Student: The target is a STAS-like domain-containing protein from Flavobacterium: MNVKMLSFGSSLSSRLKGREVFNIIKPDVLASDLLVLDFEGINLMTLSFGTELFDSLNYNGKENIEIINANQKIESIIKFCMTNLKPVLA

The starting nanobody is: QVQLQESGGGLVQAGGSLRLSCAASGRTSFIQTMGWFRQAPGKEREFVAAVNLFTGGTYNADSVKGRFTISRDNAKNTVSLQMNSLKPEDTAVYYCAAATSPFLRLRSFLYWGQGTQVTVSS

Modelled complex:
Amino acid sequence: MNVKMLSFGSSLSSRLKGREVFNIIKPDVLASDLLVLDFEGINLMTLSFGTELFDSLNYNGKENIEIINANQKIESIIKFCMTNLKPVLA
Amino acid sequence: QVQLQESGGGLVQAGGSLRLSCAASGRTSFIQTMGWFRQAPGKEREFVAAVNLFTGGTYNADSVKGRFTISRDNAKNTVSLQMNSLKPEDTAVYYCAAATSPFLRLRSFLYWGQGTQVTVSS
Repeated sequence: MNVKMLSFGSSLSSRLKGREVFNIIKPDVLASDLLVLDFEGINLMTLSFGTELFDSLNYNGKENIEIINANQKIESIIKFCMTNLKPVLA
Repeated sequence: QVQLQESGGGLVQAGGSLRLSCAASGRTSFIQTMGWFRQAPGKEREFVAAVNLFTGGTYNADSVKGRFTISRDNAKNTVSLQMNSLKPEDTAVYYCAAATSPFLRLRSFLYWGQGTQVTVSS
């Protein structure tokens, strides 16, 4: 499963937007083992967006996430979000 | 997207030591967890040890605690497993594995090496 983040805009900001993006991709996330998030063309991602998206993925049991085409600033935010994931009780 | 290469397996007598190494190449920047699983003939693949590359935390299965030590070399994207006081029951194919998550369940690991045989004779 490959999600082109650019389809949601080149600037990814706010918790609300993070929730909206998660709700759009949720059916595809549940249907696949591997999720690939493609950040080509993304100029900005805020911590609030990233936290909401990755926490929502984690809460829904998505453990196999691959990141491609993120610039260095976005990569640092993603790594921070992924380091702070909380275990989900199975 | 990520390739893992194990080395260091072989034949050793009980009570001996071996050191396994695993080198990661490719798009490694998001690899959070690297570690080792093993599979003995007729058994399921089981967790051995792992290190979280973002936090530095290390984890060992109870069966190897005190005998095996996992370590990392950040400069080379390499993890090593020092295996001391080896027992015949440690005989297995050892697989290097890598994940983008902090979880240690088998299904959480996206990338796998081809495996290296460790044989411990009595």

What is the site like?

Tutor: On the target, it spans a helical face with E75, I78, K79 and M82, a strand from N64 to I68, the neighbouring E63, and a largely nonpolar tail from L85 to A90. Numbering is sequential along each chain, with no antibody scheme. All structures and binding effects here are computed rather than measured, so they may be mistaken.

Student: With the starting nanobody as the template, what do F30L, L110R and Y111D do?

Tutor: They are predicted to impair binding. CDR1 loses an aromatic ring, and CDR3 trades hydrophobic side chains for charged ones. Neither the template nor this variant can be placed reliably on the target, so contacts offer no explanation.

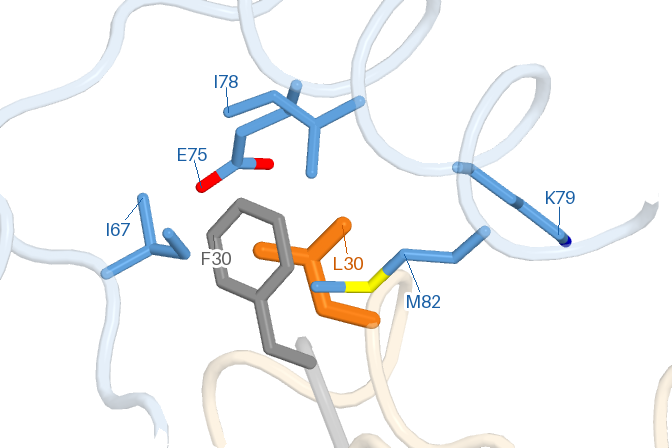
F30L is shown with target I67, E75, I78, K79 and M82, the old side chain in gray, the new in orange and the target's residues in blue. The close-ups each come from a single predicted structure, whose polar contacts are dashed; the description keeps to bonds found in a majority of the models.

Student: What about F54G?

Tutor: This replacement is expected to reduce affinity. Glycine removes a large nonpolar side chain from CDR2 and may loosen the loop, though the binding position remains uncertain.

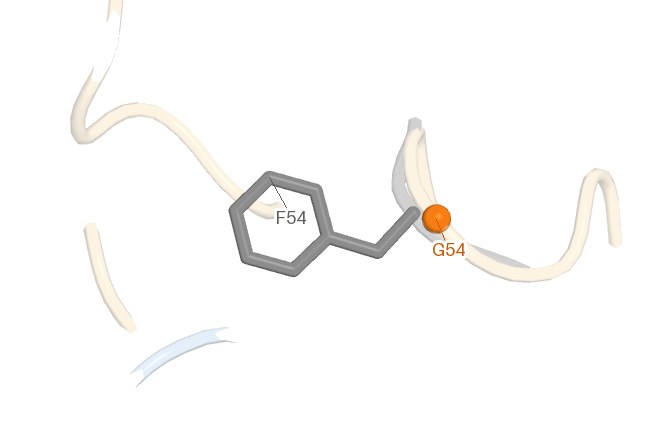
F54G is shown with the old binder laid onto the new pose and no target residue near enough to draw.

Student: And S101H?

Tutor: Predicted binding is essentially unchanged, so the template stays. An imidazole takes the place of a small hydroxyl side chain in CDR3, still without a dependable pose.

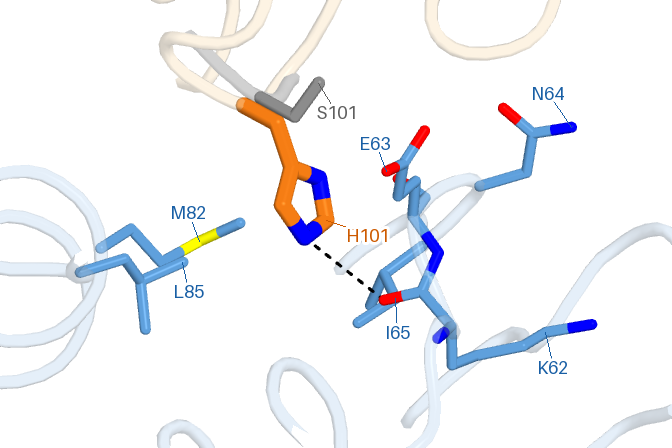
S101H is shown with target K62 to I65, M82 and L85.

Student: How does Q32K fare?

Tutor: It is predicted to impair binding. A neutral CDR1 amide becomes a positive charge, but no trustworthy contacts show why that matters.

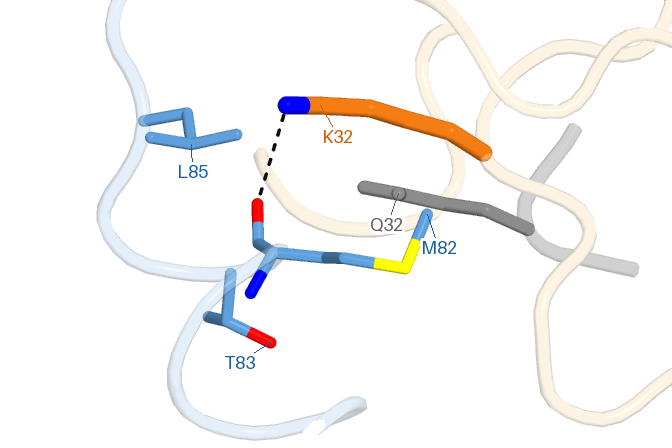
Q32K appears with target M82, T83 and L85.

Student: Suppose R27L, F30Y and F103V come together?

Tutor: Reduced affinity is expected. CDR1 loses a charge and gains a hydroxyl, while a CDR3 ring shrinks to a branched side chain. Their effects cannot be separated.

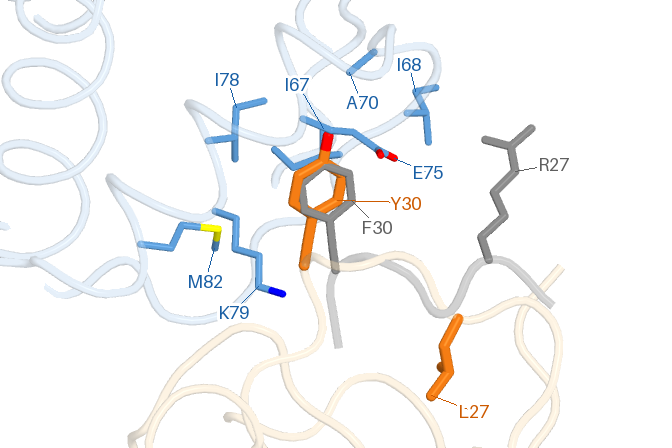
F30Y and R27L are shown with target residues including I67, I68, E75 and K79.

Student: What of S29T with F109E?

Tutor: The pair is predicted to impair binding. It adds a methyl group in CDR1 and swaps a CDR3 ring for an acid, with no settled pose to interpret.

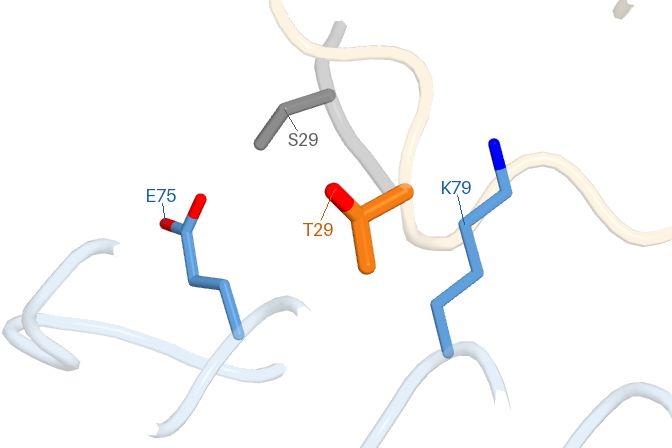
S29T appears with target E75 and K79.

Student: And F30A with F103Y?

Tutor: These are expected to reduce affinity too. Nanobody position 30 loses most of its side chain and 103 gains a hydroxyl. Either could be responsible.

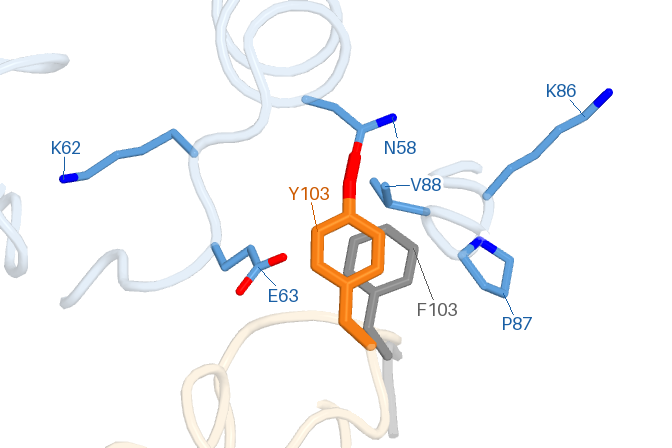
F103Y is shown with target N58, K62, E63 and K86 to V88.

Student: What happens with F103L, S108K and Y111N?

Tutor: Binding is predicted to suffer. CDR3 gives up two aromatic rings and gains a positive charge, and its placement stays unresolved.

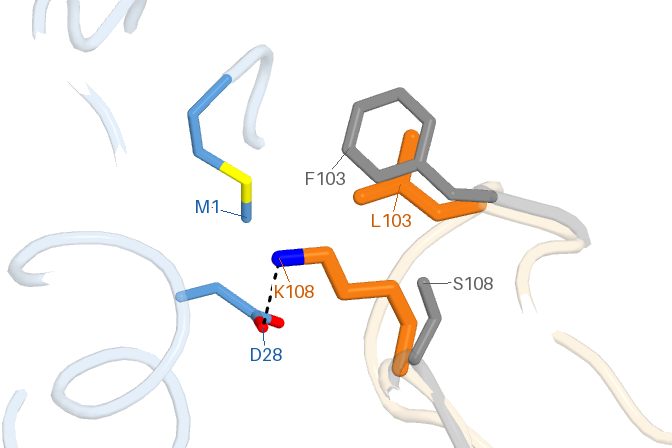
F103L and S108K appear with target M1 and D28, the old binder laid onto the new pose.

Student: How about T100L, S108G and L110V?

Tutor: This variant is expected to reduce affinity. It strips two hydroxyls from CDR3 and shortens the side chain at 110, again with no reliable interface.

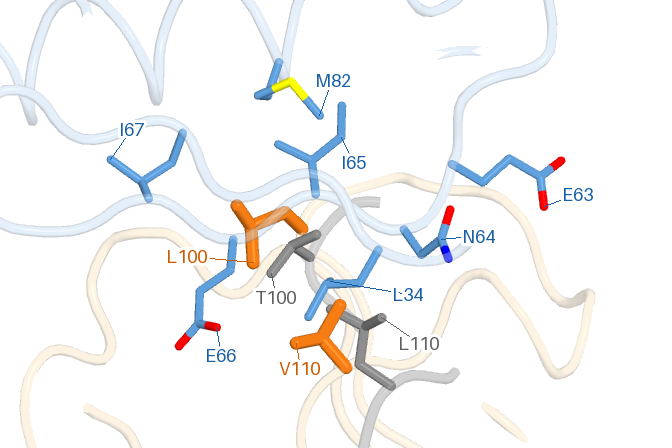
L110V and T100L are shown with target L34, E63 to I67 and M82.

Student: And R27Y, T100V and S108T?

Tutor: They are predicted to impair binding, so the starting nanobody remains the template. A CDR1 charge becomes aromatic, and CDR3 grows more hydrophobic. The pose is too uncertain to supply a reason.

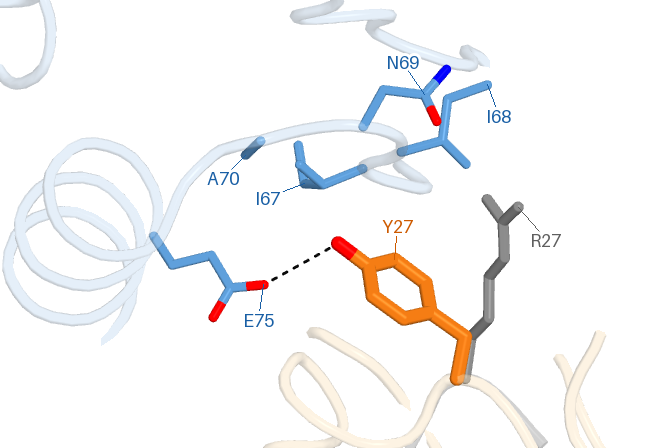
R27Y appears with target I67 to A70 and E75.

Student: What do S101T and L110I do?

Tutor: They are expected to enhance affinity greatly, and this variant becomes the template. Where there was no dependable pose, there is now a defined one. In CDR3, T101 hydrogen-bonds to the backbone of target E63, and I110 rests against target L34, N64 and E66. Both new side chains branch close to the backbone, which may steady the loop against the target's strand, but neither can be credited alone.

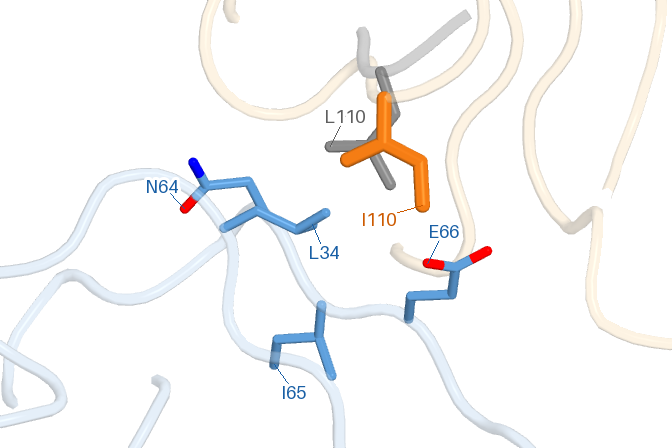
L110I is shown with target L34, N64, I65 and E66.

Student: On that template, what about F30L, F103N and L104T?

Tutor: A large improvement in binding is predicted, and all three are carried forward. Nanobody L30 fits against target I67, E75, I78 and K79, just as the phenylalanine does. The bigger change is in CDR3. F103 leans on target E63 and L85, whereas N103 hydrogen-bonds to target N58 and the backbone of V88, also packing against that valine. Nanobody L104 has no consistent partner, but T104 pairs its backbone with that of target V88 and hydrogen-bonds to the backbone of target A90.

Elsewhere, nanobody F47, Y59 and P102 now meet target A90, L89 and P87, respectively, while nanobody S29 and T101 lose their hydrogen bonds to target K79 and E63. Securing the tail plausibly outweighs those losses, though no single replacement is isolated.

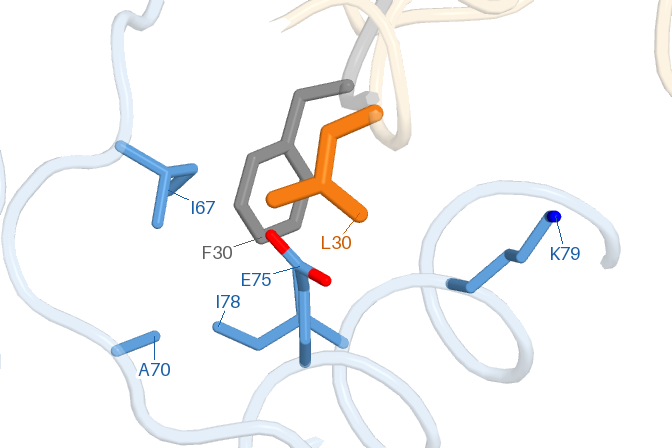
F30L is shown with target I67, A70, E75, I78 and K79.

Student: What follows from L30H, F54Q and T104Y?

Tutor: Affinity is expected to fall sharply, and the pose becomes uncertain. In the template, L30 and F54 lie against the target's helix, the latter on K79 and T83, while T104 holds the tail. More polar side chains may suit that helix poorly, or tyrosine may be too bulky beside the tail.

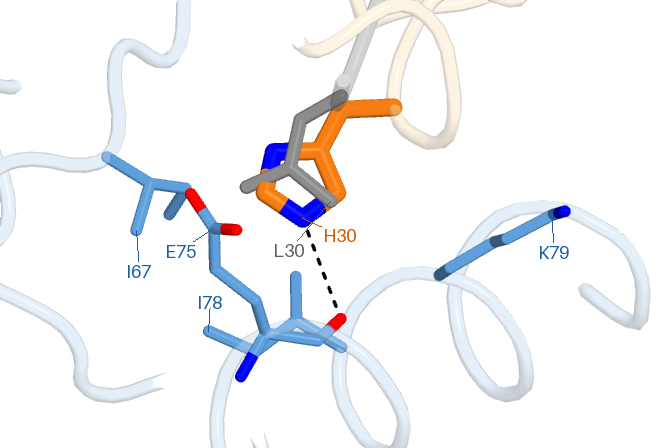
L30H appears with target I67, E75, I78 and K79.

Student: And N103L with S108N?

Tutor: These are predicted to impair binding severely, leaving no reliable pose. Leucine cannot supply the side-chain hydrogen bonding that N103 offers near target N58 and V88. Asparagine also enlarges nanobody position 108, where serine bonds to target E63, so crowding could contribute.

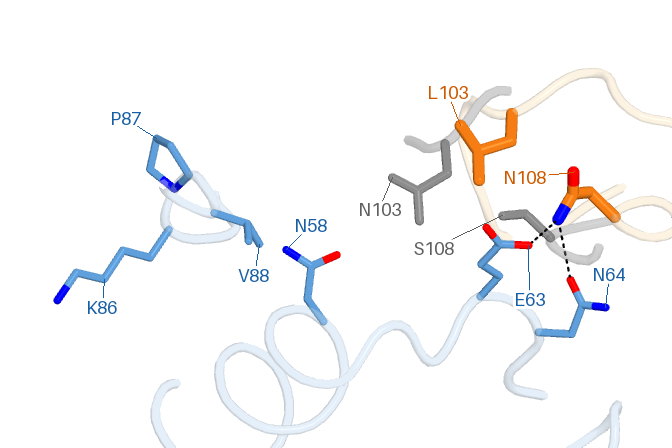
N103L and S108N are shown with target N58, E63, N64 and K86 to V88.

Student: What does T104V do alone?

Tutor: It is expected to reduce affinity greatly. Nanobody T104 bonds to the backbone of target V88 and A90, whereas V104 keeps no lasting contact. Nanobody F47 and R105 also lose their packing on the tail, while T101 and N103 gain contacts with target E63. Valine has nearly threonine's shape, with a methyl in place of the hydroxyl, so that hydroxyl probably anchors the tail and supports the backbone pairing as well.

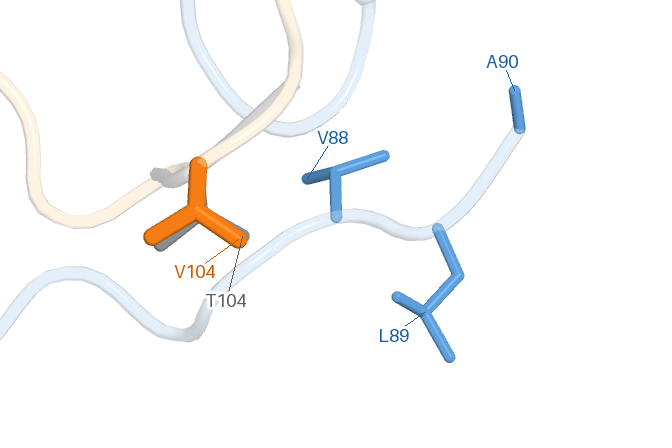
T104V appears with target V88, L89 and A90.

Student: And S108A alone?

Tutor: It is predicted to improve binding and joins the template. Serine's hydrogen bond to target E63 gives way to packing by alanine, and nanobody N103 now packs against E63 too. Nanobody R105 and R107 form salt bridges with that glutamate in this variant, so the hydroxyl may be dispensable, and a smaller side chain may let the loop settle closer.

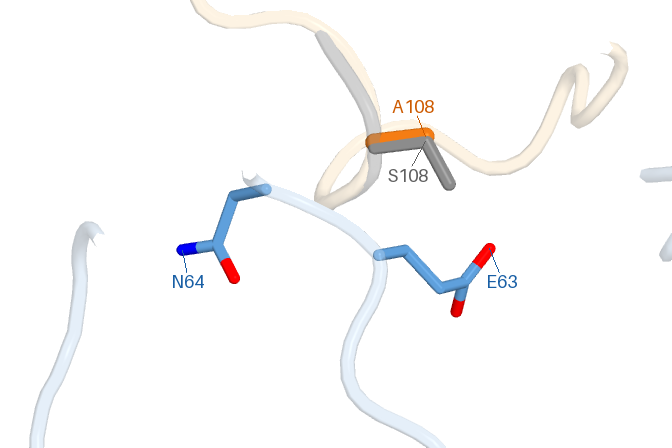
S108A is shown with target E63 and N64.

Student: How do L30S, F54Y and N103F fare?

Tutor: Much weaker binding is predicted, with no clear placement on the target. Serine offers little of leucine's surface for target I67 and I78, tyrosine adds a hydroxyl near target K79 and T83, and phenylalanine lacks asparagine's hydrogen-bonding amide. Any of these could contribute.

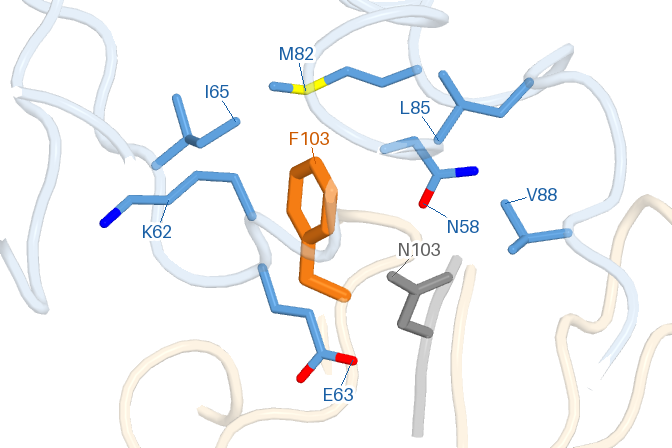
N103F appears with target residues including N58, E63, L85 and V88.

Student: What about F54Y, R107D and I110E?

Tutor: They are expected to reduce affinity steeply, and the pose is again unreliable. The template's R107 forms a salt bridge with target E63, and its I110 sits against target L34, N64 and E66. Acids at those positions would probably repel the target's glutamates, although F54Y may share the blame.

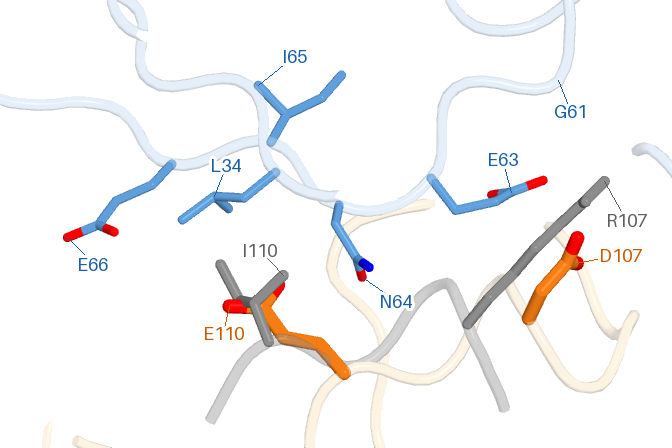
I110E and R107D are shown with target L34, G61 and E63 to E66.

Student: Which design comes out best overall?

Tutor: The template carrying F30L, S101T, F103N, L104T, S108A and L110I, which has a confidently modelled interface and is predicted to bind far better than the start. Its sequence is: QVQLQESGGGLVQAGGSLRLSCAASGRTSLIQTMGWFRQAPGKEREFVAAVNLFTGGTYNADSVKGRFTISRDNAKNTVSLQMNSLKPEDTAVYYCAAATTPNTRLRAFIYWGQGTQVTVSS

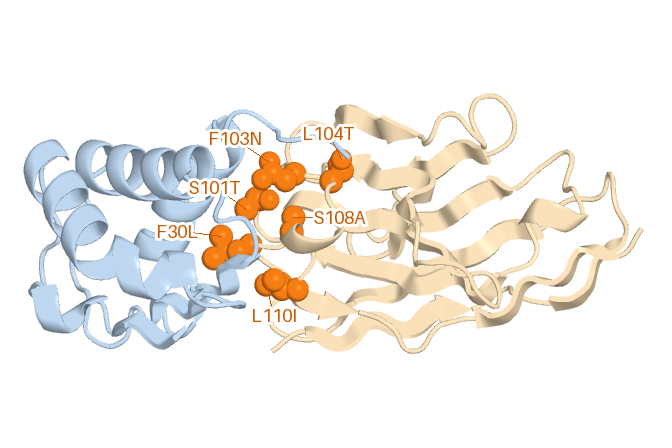
The whole final complex is shown with the target in pale blue, the binder in pale orange and side chains that differ from the start as orange spheres.

Student: So what does this target want from a binder?

Tutor: The predictions favor a CDR3 that hydrogen-bonds to the backbone of the target's tail, through asparagine at 103 and threonine at 104, with nanobody F47, Y59 and P102 packing alongside. Around target E63, they favor arginines at 105 and 107 and a small alanine at 108. Isoleucine at 110 covers the target's strand, threonine at 101 meets target L85, and nonpolar L30 and F54 on the nanobody cover the helix.

The evidence is cleanest at nanobody positions 104 and 108, where single replacements isolate the effect. The predictions argue against removing the hydroxyl at 104. Less directly, they disfavor acids at 107 and 110, polar side chains at 30 and 54, and a hydrophobic residue at 103 once the tail is engaged.